# A nanobody against a Tenacibaculum acetyltransferase

The surface covered by this nanobody lies on a GNAT-family acetyltransferase from Tenacibaculum. Formed from helices, strands and loops, it mixes numerous glutamates with aromatic and aliphatic side chains.

Target sequence: MGTTIKELTDSKKYFNILSEEWKELITPVWQQHASSSNIYGLFLNNELIGGGILFSKMPPFATQFEKDNATLFEKGYLYLGYVWVRENHRNKGYASNFLTLLKNEHPNQKYWLTIEEENLRYFYEQNGFTVYAESENEYPKEWILTYNG

Starting nanobody: QVQLQESGGGLVQAGGSLTLSCAVSGLTSRRYVVGWFRQAPGKEREFVAAIITEYDFAYYTDSVKGRFTISRDNAKNTVFLQMNSLKPEDTAVYYCAARRFYPRNNLPGYETFDYWGQGTQVTVSS

Computed backbone of the complex, before any changes:
């Protein structure tokens, strides 16, 4: 209630709310990815408070584990990355709200994503994702999770 | 078991230069962010610069861009902060810090730094 999503064509508007690390990493390479990607902003009372990026091709800085699973794109999955909530709005359920609104906007769309922190499994599983693959490396471990629509 | 030890702080005149070092041990992966933060008296600790070890990718807060350079010596597991054109407002305790690099962090809260050094004082006199 009070939250909506909108596709953002001004990528700088979204990048400016990200962490300094993510902003600095994605900004110089975005031109190479823009035509295959859609940014969705999460709005609370017309204020941009979070969002995510849907990629139809490998996101920037993909790991080998991710590249080895790129056939998911051919199976109709979009990569969901850069899921973010501004620091002053965290721990209030807005990340789950974003996922719910995204699912409502695209009711048959499948998604995949990668996490490197096991605690995020619980969050994404509560939002309908399931573990698709785990990397075999002992450290750092990666999990690919899928949402099958 | 990541451990960080800063060195190289001291007193320097405005316009001068200083190099800080951070000896890093216990990193078993190339997937870390090692960074510098500073805290001036009466102010909150602020980010200065960081390097992503896997890519040797450096980034900086706006107030130090063009004056400070962060770099790494792979052979010695040492991260350096070269500070040029120093100003009195750069006076602070400088802390080295590390965290895991999360290129796929799809939920905020995992970008905080987990490992911290003891700090080294930098004083820039006018």
């Amino acid at each position: 209630m009070g939250t909506t999503i909108k596709e953002l064509t001004d990528s700088k508007k979204y990048f400016n709310i990200l962490s300094e690390e993510w902003k600095e990493l994605i900004t110089p390479v975005w031109q190479q990815h823009a035509s295959s990607s859609n940014i969705y902003g999460l709005f609370l009372n017309n204020e941009l408070i979070g969002g995510g990026i849907l990629f139809s091709k490998m996101p920037p800085f993909a790991t080998q584990f991710e590249k080895d699973n790129a056939t998911l794109f051919e199976k109709g999955y979009l990569y969901l990355g850069y899921v973010w909530v501004r620091e002053n709005h965290r721990n209030k359920g807005y990340a789950s709200n974003f996922l719910t609104l995204l699912k409502n906007e695209h009711p048959n769309q499948k998604y995949w994503l990668t996490i490197e922190e096991e605690n995020l499994r619980y969050f994404y599983e509560q939002n309908g994702f399931t573990v698709y693959a785990e990397s075999e490396n002992e450290y750092p471990k990666e999990w690919i999770l899928t949402y099958n629509g | 078991q990541v451990q960080l030890q800063e060195s190289g702080g001291g007193l320097v005149q405005a316009g001068g230069s200083l190099t800080l070092s951070c000896a890093v041990s216990g990193l078993t992966s190339r997937r870390y962010v090692v960074g510098w933060f500073r805290q001036a008296p009466g102010k909150e600790r602020e980010f200065v610069a960081a390097i992503i070890t896997e890519y040797d990718f450096a980034y900086y807060t706006d107030s130090v861009k063009g004056r400070f350079t962060i770099s790494r010596d792979n052979a010695k597991n040492t991260v350096f902060l070269q500070m040029n054109s120093l100003k009195p407002e750069d006076t602070a305790v400088y802390y080295c810090a590390a965290r895991r690099f999360y290129p796929r962090n799809n939920l905020p809260g995992y970008e905080t730094f987990d490992y911290w050094g003891q700090g080294t004082q930098v004083t820039v006199s006018s």

All structures and binding changes described here came from a computational model that assessed predicted interfaces, and none was measured. Residues are numbered sequentially along each chain, without an antibody numbering scheme. Every swap was made in the nanobody, on the best design so far, and judged against that design.

## Y32V/Y110S

The starting design had no reliable docked position, so neither Tyr32 in CDR1 nor Tyr110 in CDR3 had assignable contacts. Following Y32V/Y110S, the nanobody was predicted to bind about as tightly as before. Neither smaller residue touched the target consistently, and the swaps were not kept.

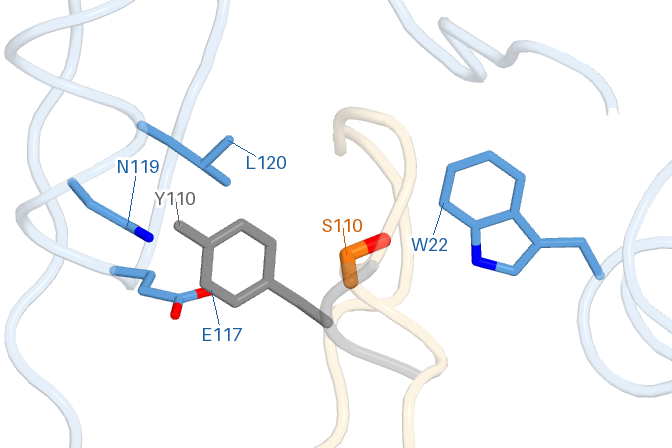
Y110S near target Trp22, Glu117, Asn119 and Leu120, with the old side chain gray, the new one orange and target residues blue. Throughout, dashed lines are the polar contacts of just the one model drawn; the text counts only contacts that most of the models share.

## R99I/P103A

Arg99 and Pro103, both in CDR3, likewise had no known partners. With R99I/P103A, binding was likely to be poorer. The complex remained ill-defined, so contacts could not explain the decline, and the starting design stayed.

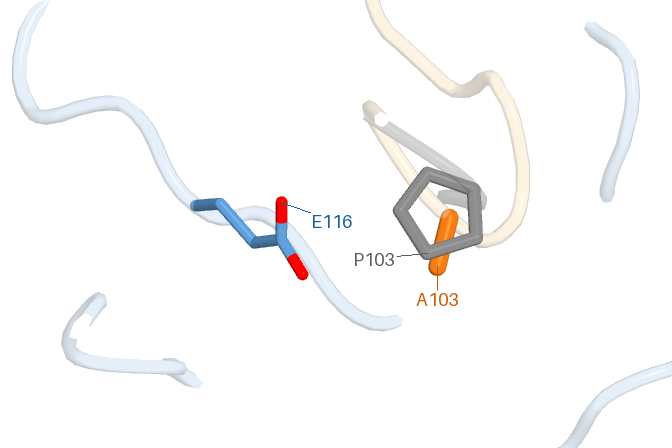
P103A near target Glu116.

## R99K/F101Y/N106Y

This variant replaced Arg99, Phe101 and Asn106 in the still unplaced CDR3. The predicted consequence was greatly strengthened binding, and it became the best design so far.

Lys99 formed a salt bridge with target Glu21, Tyr101 lay against target Glu21 and Leu25, and Tyr106 met target Trp22. A positive charge and aromatic rings plausibly suited this acidic yet partly hydrophobic helix, although no single swap could be credited.

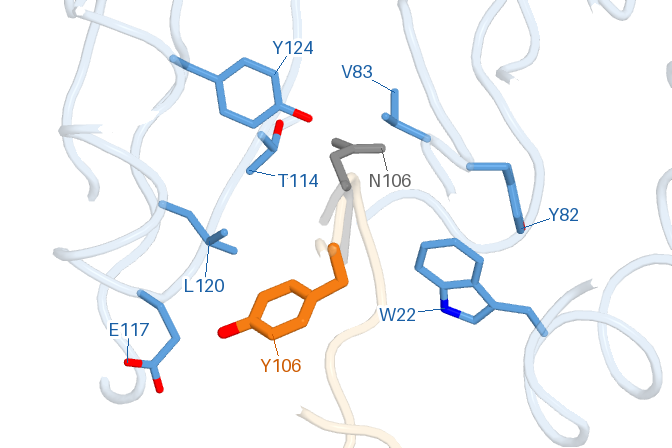
N106Y among target Trp22, Tyr82, Val83, Leu120 and Tyr124.

## Y55Q

Tyr55 in CDR2 rested on target Leu25 and Phe61. The Y55Q variant's engagement with the target likely faded sharply. The model could no longer place the nanobody with confidence, perhaps because glutamine lacks a broad ring to cover these nonpolar residues. Tyrosine was retained.

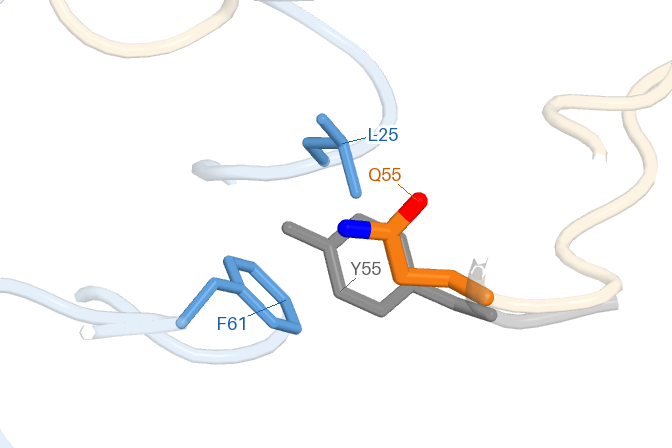
Y55Q beside target Leu25 and Phe61.

## K99L/N105D/L107K

In CDR3, Lys99 paired with target Glu21, and Leu107 touched target Leu120 and Phe123. Asn105 hydrogen-bonded to the target's Leu80 backbone and contacted its Gly81 and Tyr124. After K99L/N105D/L107K, the nanobody was expected to bind far less tightly, and the swaps were dropped.

No dependable binding orientation remained. Removing a salt-bridge partner, or bringing charges into largely nonpolar surroundings, could each have contributed.

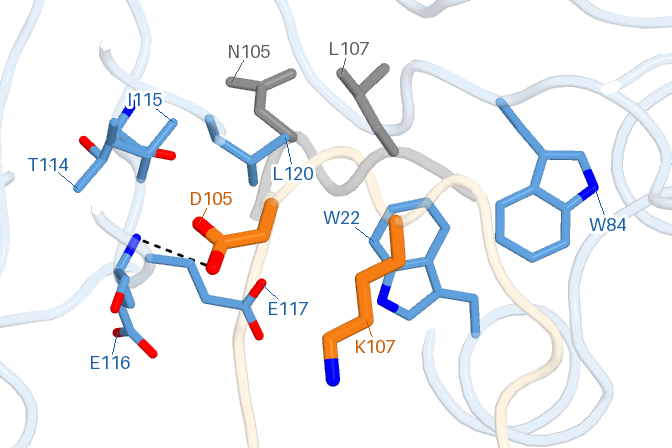
N105D and L107K near target Trp22, Thr114, Glu116, Glu117 and Leu120.

## R31N/V33R/Y106W

In CDR1, Arg31 made salt bridges to target Glu116 and Glu142 and touched Pro140, while Val33 contacted target Glu21. Tyr106 leaned on target Trp22. With these three residues swapped, binding was likely to be comparable, and the variant was not adopted.

Asn31 kept Pro140 and hydrogen-bonded to Glu142, Arg33 formed a salt bridge with Glu21, and Trp106 met target Trp84 and Arg90. The nanobody shifted, bringing its Phe47 onto target Glu20, Glu21 and Glu24 while its Thr28, Ile52 and Tyr55 lost contacts. Gains and losses apparently balanced.

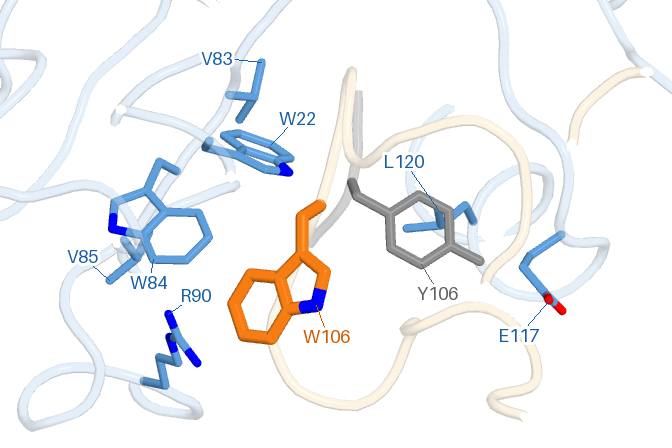
Y106W among target Trp22, Val83, Trp84 and Arg90.

## Y55K

Tyr55, still covering target Leu25 and Phe61, was changed to lysine. The computed consequence was severely weakened binding, and tyrosine stayed. As with glutamine, the docking became uncertain, suggesting that a flexible chain with a polar tip is a poor match for this hydrophobic patch.

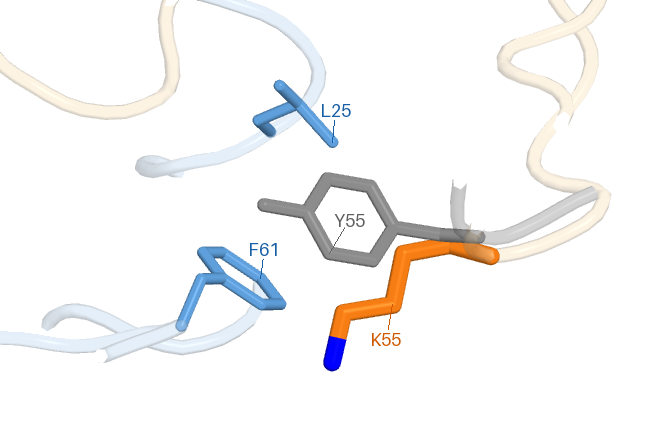
Y55K beside target Leu25 and Phe61.

## G109I

Gly109 in CDR3 only grazed target Arg90. The G109I variant's engagement with the target likely fell steeply, and glycine was kept.

Ile109 found no lasting partner, and the nanobody's Arg104 lost its contact with target Thr114. These changes hardly explain so large an effect. The loop may need a backbone shape that glycine allows and a branched residue resists.

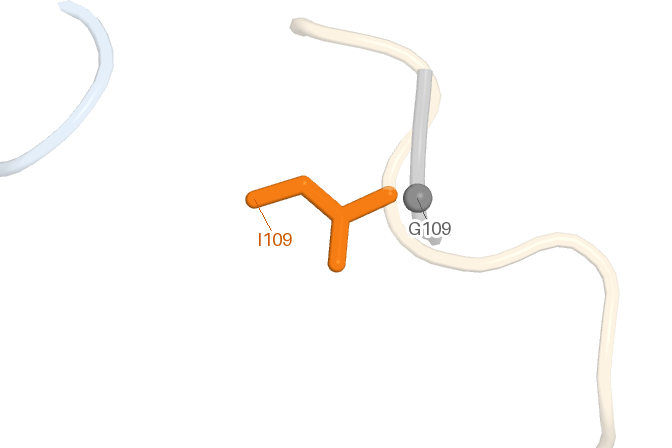
G109I, with no target residue close enough to be drawn.

## R104H

Arg104 in CDR3 hydrogen-bonded to the target's Phe61 backbone, formed a salt bridge with its Glu66 and, in the best design so far, touched its Thr114. Following R104H, the nanobody was predicted to bind far more tightly, and the swap was carried forward.

His104 nestled against target Pro59, Tyr79 and Tyr82. It hydrogen-bonded to Glu66, Tyr79 and the Pro60 backbone, and its own backbone bonded to that of Tyr82. Nearby, the nanobody's Arg100 and Tyr102 engaged target Glu116, and its Pro103 gained a backbone hydrogen bond to target Trp22. A compact polar ring probably fitted this pocket better than a long cation, letting the loop settle.

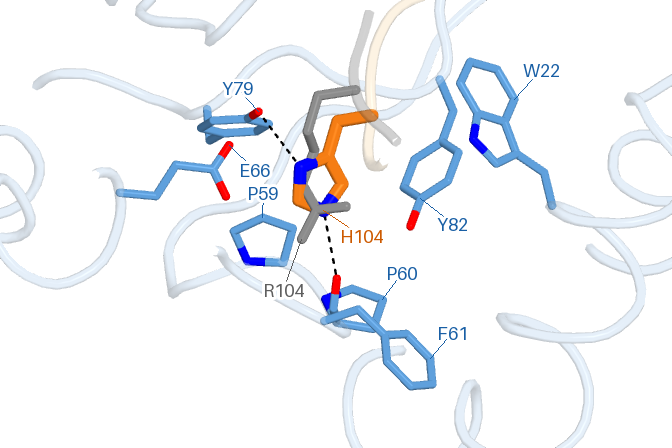
R104H among target Pro59, Pro60, Glu66, Tyr79 and Tyr82.

## E111D

Glu111 in CDR3 touched target Trp84 and formed a salt bridge with Arg90, but lay near the like-charged target Glu87. With E111D, binding was likely to be similar, so glutamate remained.

Asp111 kept both favorable contacts and avoided Glu87, while the nanobody's Pro103 lost touch with target Thr63. Either acid seemed able to serve Arg90.

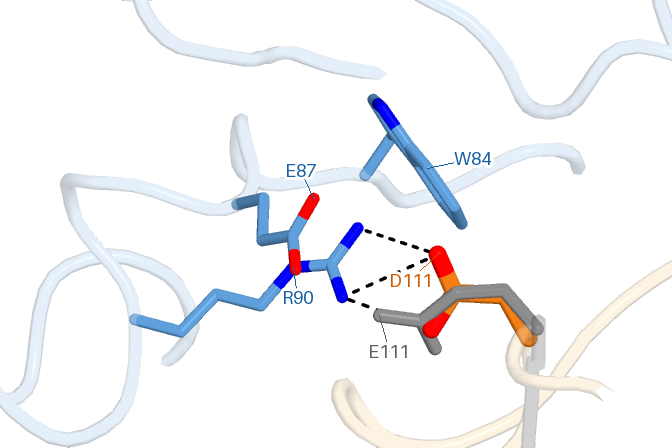
E111D beside target Trp84, Glu87 and Arg90.

## N105Q/L107P

By this stage Asn105 hydrogen-bonded to the target's Thr114 backbone, and Leu107 contacted target Asn119 and Leu120. The predicted consequence of N105Q/L107P was strengthened binding, and both swaps were kept.

Gln105 hydrogen-bonded to the target's Leu80 backbone and Tyr124, fitting against Val83, Ile115 and Tyr124. Pro107 sat on target Glu117 and Leu120. The nanobody's Tyr101 gained contact with target Trp22, though its Arg31 and Arg100 lost interactions with target Glu116. The longer amide may have filled its site better, and proline may have stiffened the loop, but their effects were not separated.

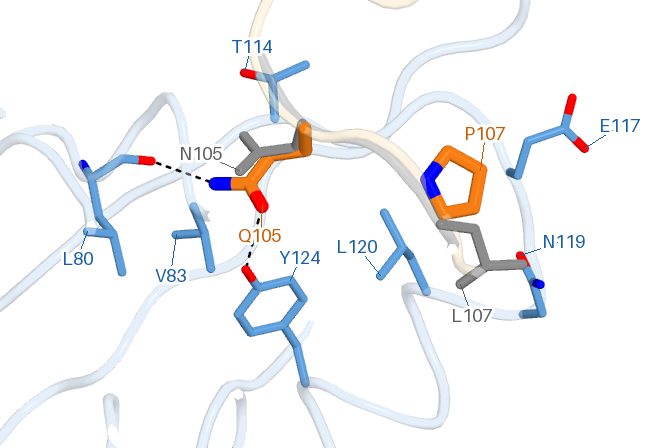
N105Q and L107P among target Leu80, Val83, Glu117, Leu120 and Tyr124.

## Y59F/Y106L/E111Q

Tyr59 in CDR2 lay across target Glu20, Glu21 and Glu24. Tyr106 now hydrogen-bonded to target Glu21 and touched Trp22 and Trp84, while Glu111 engaged target Trp84 and Arg90. This variant's engagement with the target likely faded, and it was set aside.

Phe59 and Leu106 preserved the packing, but the hydrogen bond to Glu21 disappeared, and Gln111 merely brushed Arg90. The nanobody's Arg30 also lost its salt bridge to target Glu117. These polar losses probably outweighed renewed contacts with target Glu116.

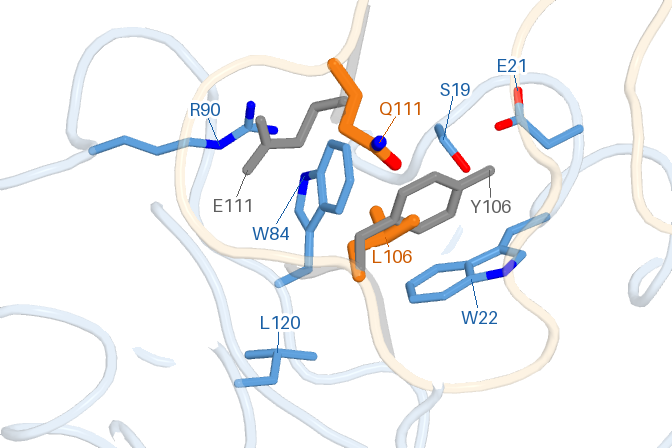
Y106L and E111Q near target Glu21, Trp22, Trp84 and Arg90.

## R31I/Y55W/Y106F

Arg31 paired with target Glu116 and touched Pro140, Tyr55 covered target Leu25 and Phe61, and Tyr106 linked target Glu21, Trp22 and Trp84. Following R31I/Y55W/Y106F, the nanobody was expected to bind much less tightly, and none of the swaps was kept.

Trp55 held the same partners, but Ile31 made no stable contact. Phe106 touched target Ser19 and both tryptophans, yet had no hydroxyl for Glu21. The nanobody's Arg30 again parted from target Glu117. Lost polar interactions were a plausible cause, though the blame could not be apportioned.

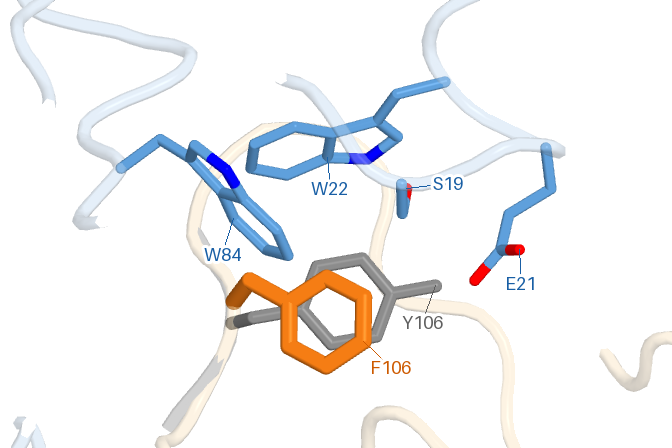
Y106F among target Ser19, Glu21, Trp22 and Trp84.

## R31Y/V33Y

Arg31 engaged target Glu116 and Pro140, and Val33 touched target Glu21. With tyrosine at both positions, binding was likely to be far poorer, so neither swap was retained.

Tyr31 kept Pro140 and hydrogen-bonded to target Glu142, and Tyr33 still met Glu21. However, the salt bridges from nanobody positions 30 and 31 vanished, and its Ile52 and Tyr59 lost contacts with target Glu21 and Glu20, respectively. Less positive charge and more bulk may together have disturbed the fit.

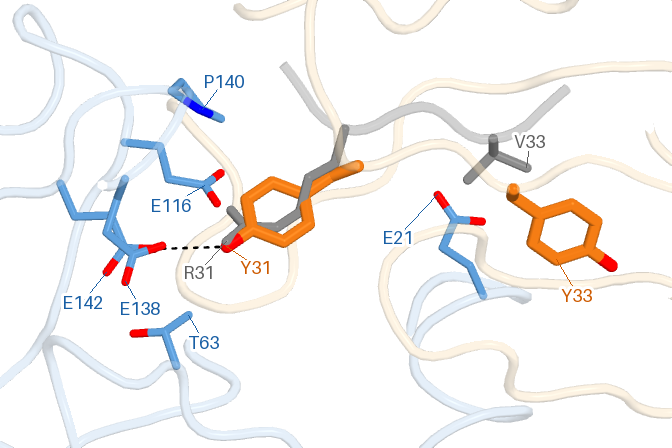
R31Y and V33Y near target Glu21, Glu116, Pro140 and Glu142.

## I52Y/Y101L

Ile52 in CDR2 contacted target Glu21 and Leu25, and Tyr101 in CDR3 touched both of these and Trp22. The modelled consequence of I52Y/Y101L was greatly weakened binding, and the variant was discarded.

Tyr52 kept its partners and added a hydrogen bond to the Glu21 backbone, but Leu101 reached only Leu25. Despite some gains along CDR3, the nanobody's Val33 and Tyr59 left target Glu21, and its Arg30 left target Glu117. Moving the ring from one loop to another probably spoiled the packing around the helix.

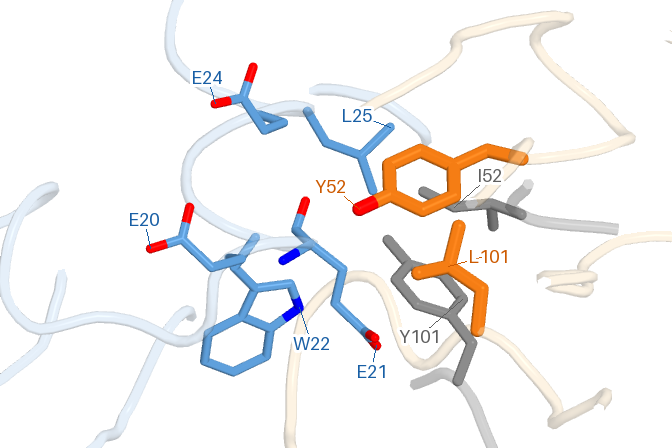
Y101L and I52Y beside target Glu21, Trp22, Glu24 and Leu25.

## P108S

Pro108 in CDR3 made only glancing contact with target Asn119 and Leu120. The P108S variant's engagement with the target likely remained steady, and proline stayed. Ser108 hydrogen-bonded to target Asn91, apparently with little net benefit at this peripheral position.

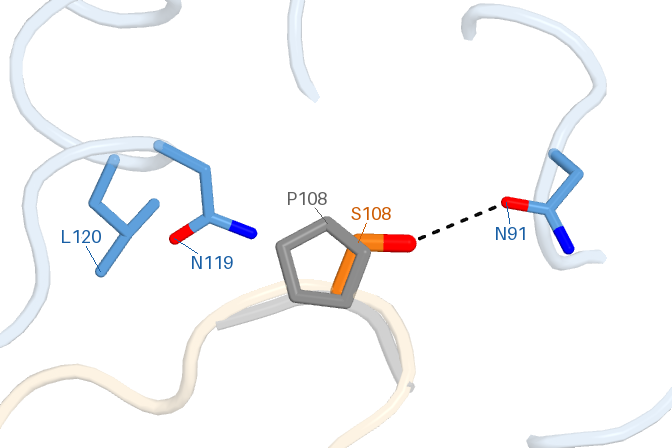
P108S near target Asn91, Asn119 and Leu120.

## The final design and the target's preferences

The best design overall carried R99K/F101Y/R104H/N105Q/N106Y/L107P, all in CDR3. It had a confidently modelled interface and was predicted to bind far better than the starting nanobody.

Final nanobody: QVQLQESGGGLVQAGGSLTLSCAVSGLTSRRYVVGWFRQAPGKEREFVAAIITEYDFAYYTDSVKGRFTISRDNAKNTVFLQMNSLKPEDTAVYYCAAKRYYPHQYPPGYETFDYWGQGTQVTVSS

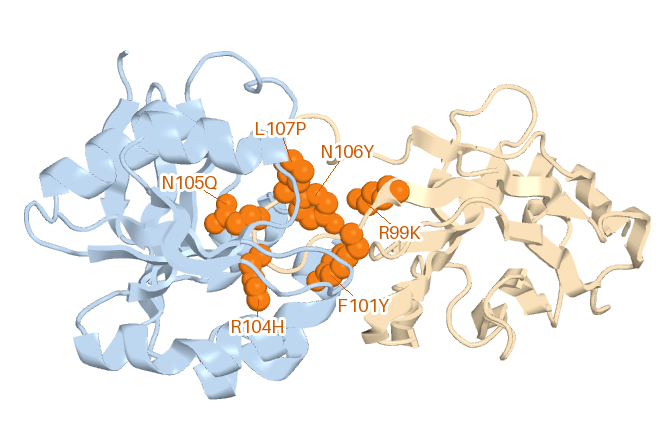
The whole final complex, with the target pale blue, the nanobody pale orange and side chains that differ from the start as orange spheres.

The predictions favored a CDR3 that combines close packing with hydrogen bonds. The clearest single gain was a compact polar ring, His104, in the pocket lined by target Glu66, Tyr79 and Tyr82. As a pair, Gln105 and Pro107 suited the neighboring surface around target Tyr124 and Leu120.

Around target Glu21, Trp22 and Leu25, the favored set was a positive Lys99 with aromatic Tyr101 and Tyr106. Tyr55 supplied a ring for target Leu25 and Phe61. The nanobody's Arg30, Arg31 and Arg100 complemented target Glu116 and Glu117, and either acid at position 111 matched target Arg90.

The predictions argued most directly against glutamine or lysine at position 55 and isoleucine in place of Gly109. Less certainly, because the swaps came in groups, they discouraged aliphatic residues at 99 or 101, charges at 105 and 107, added bulk at 52, and the loss of polar partners at 31, 106 or 111.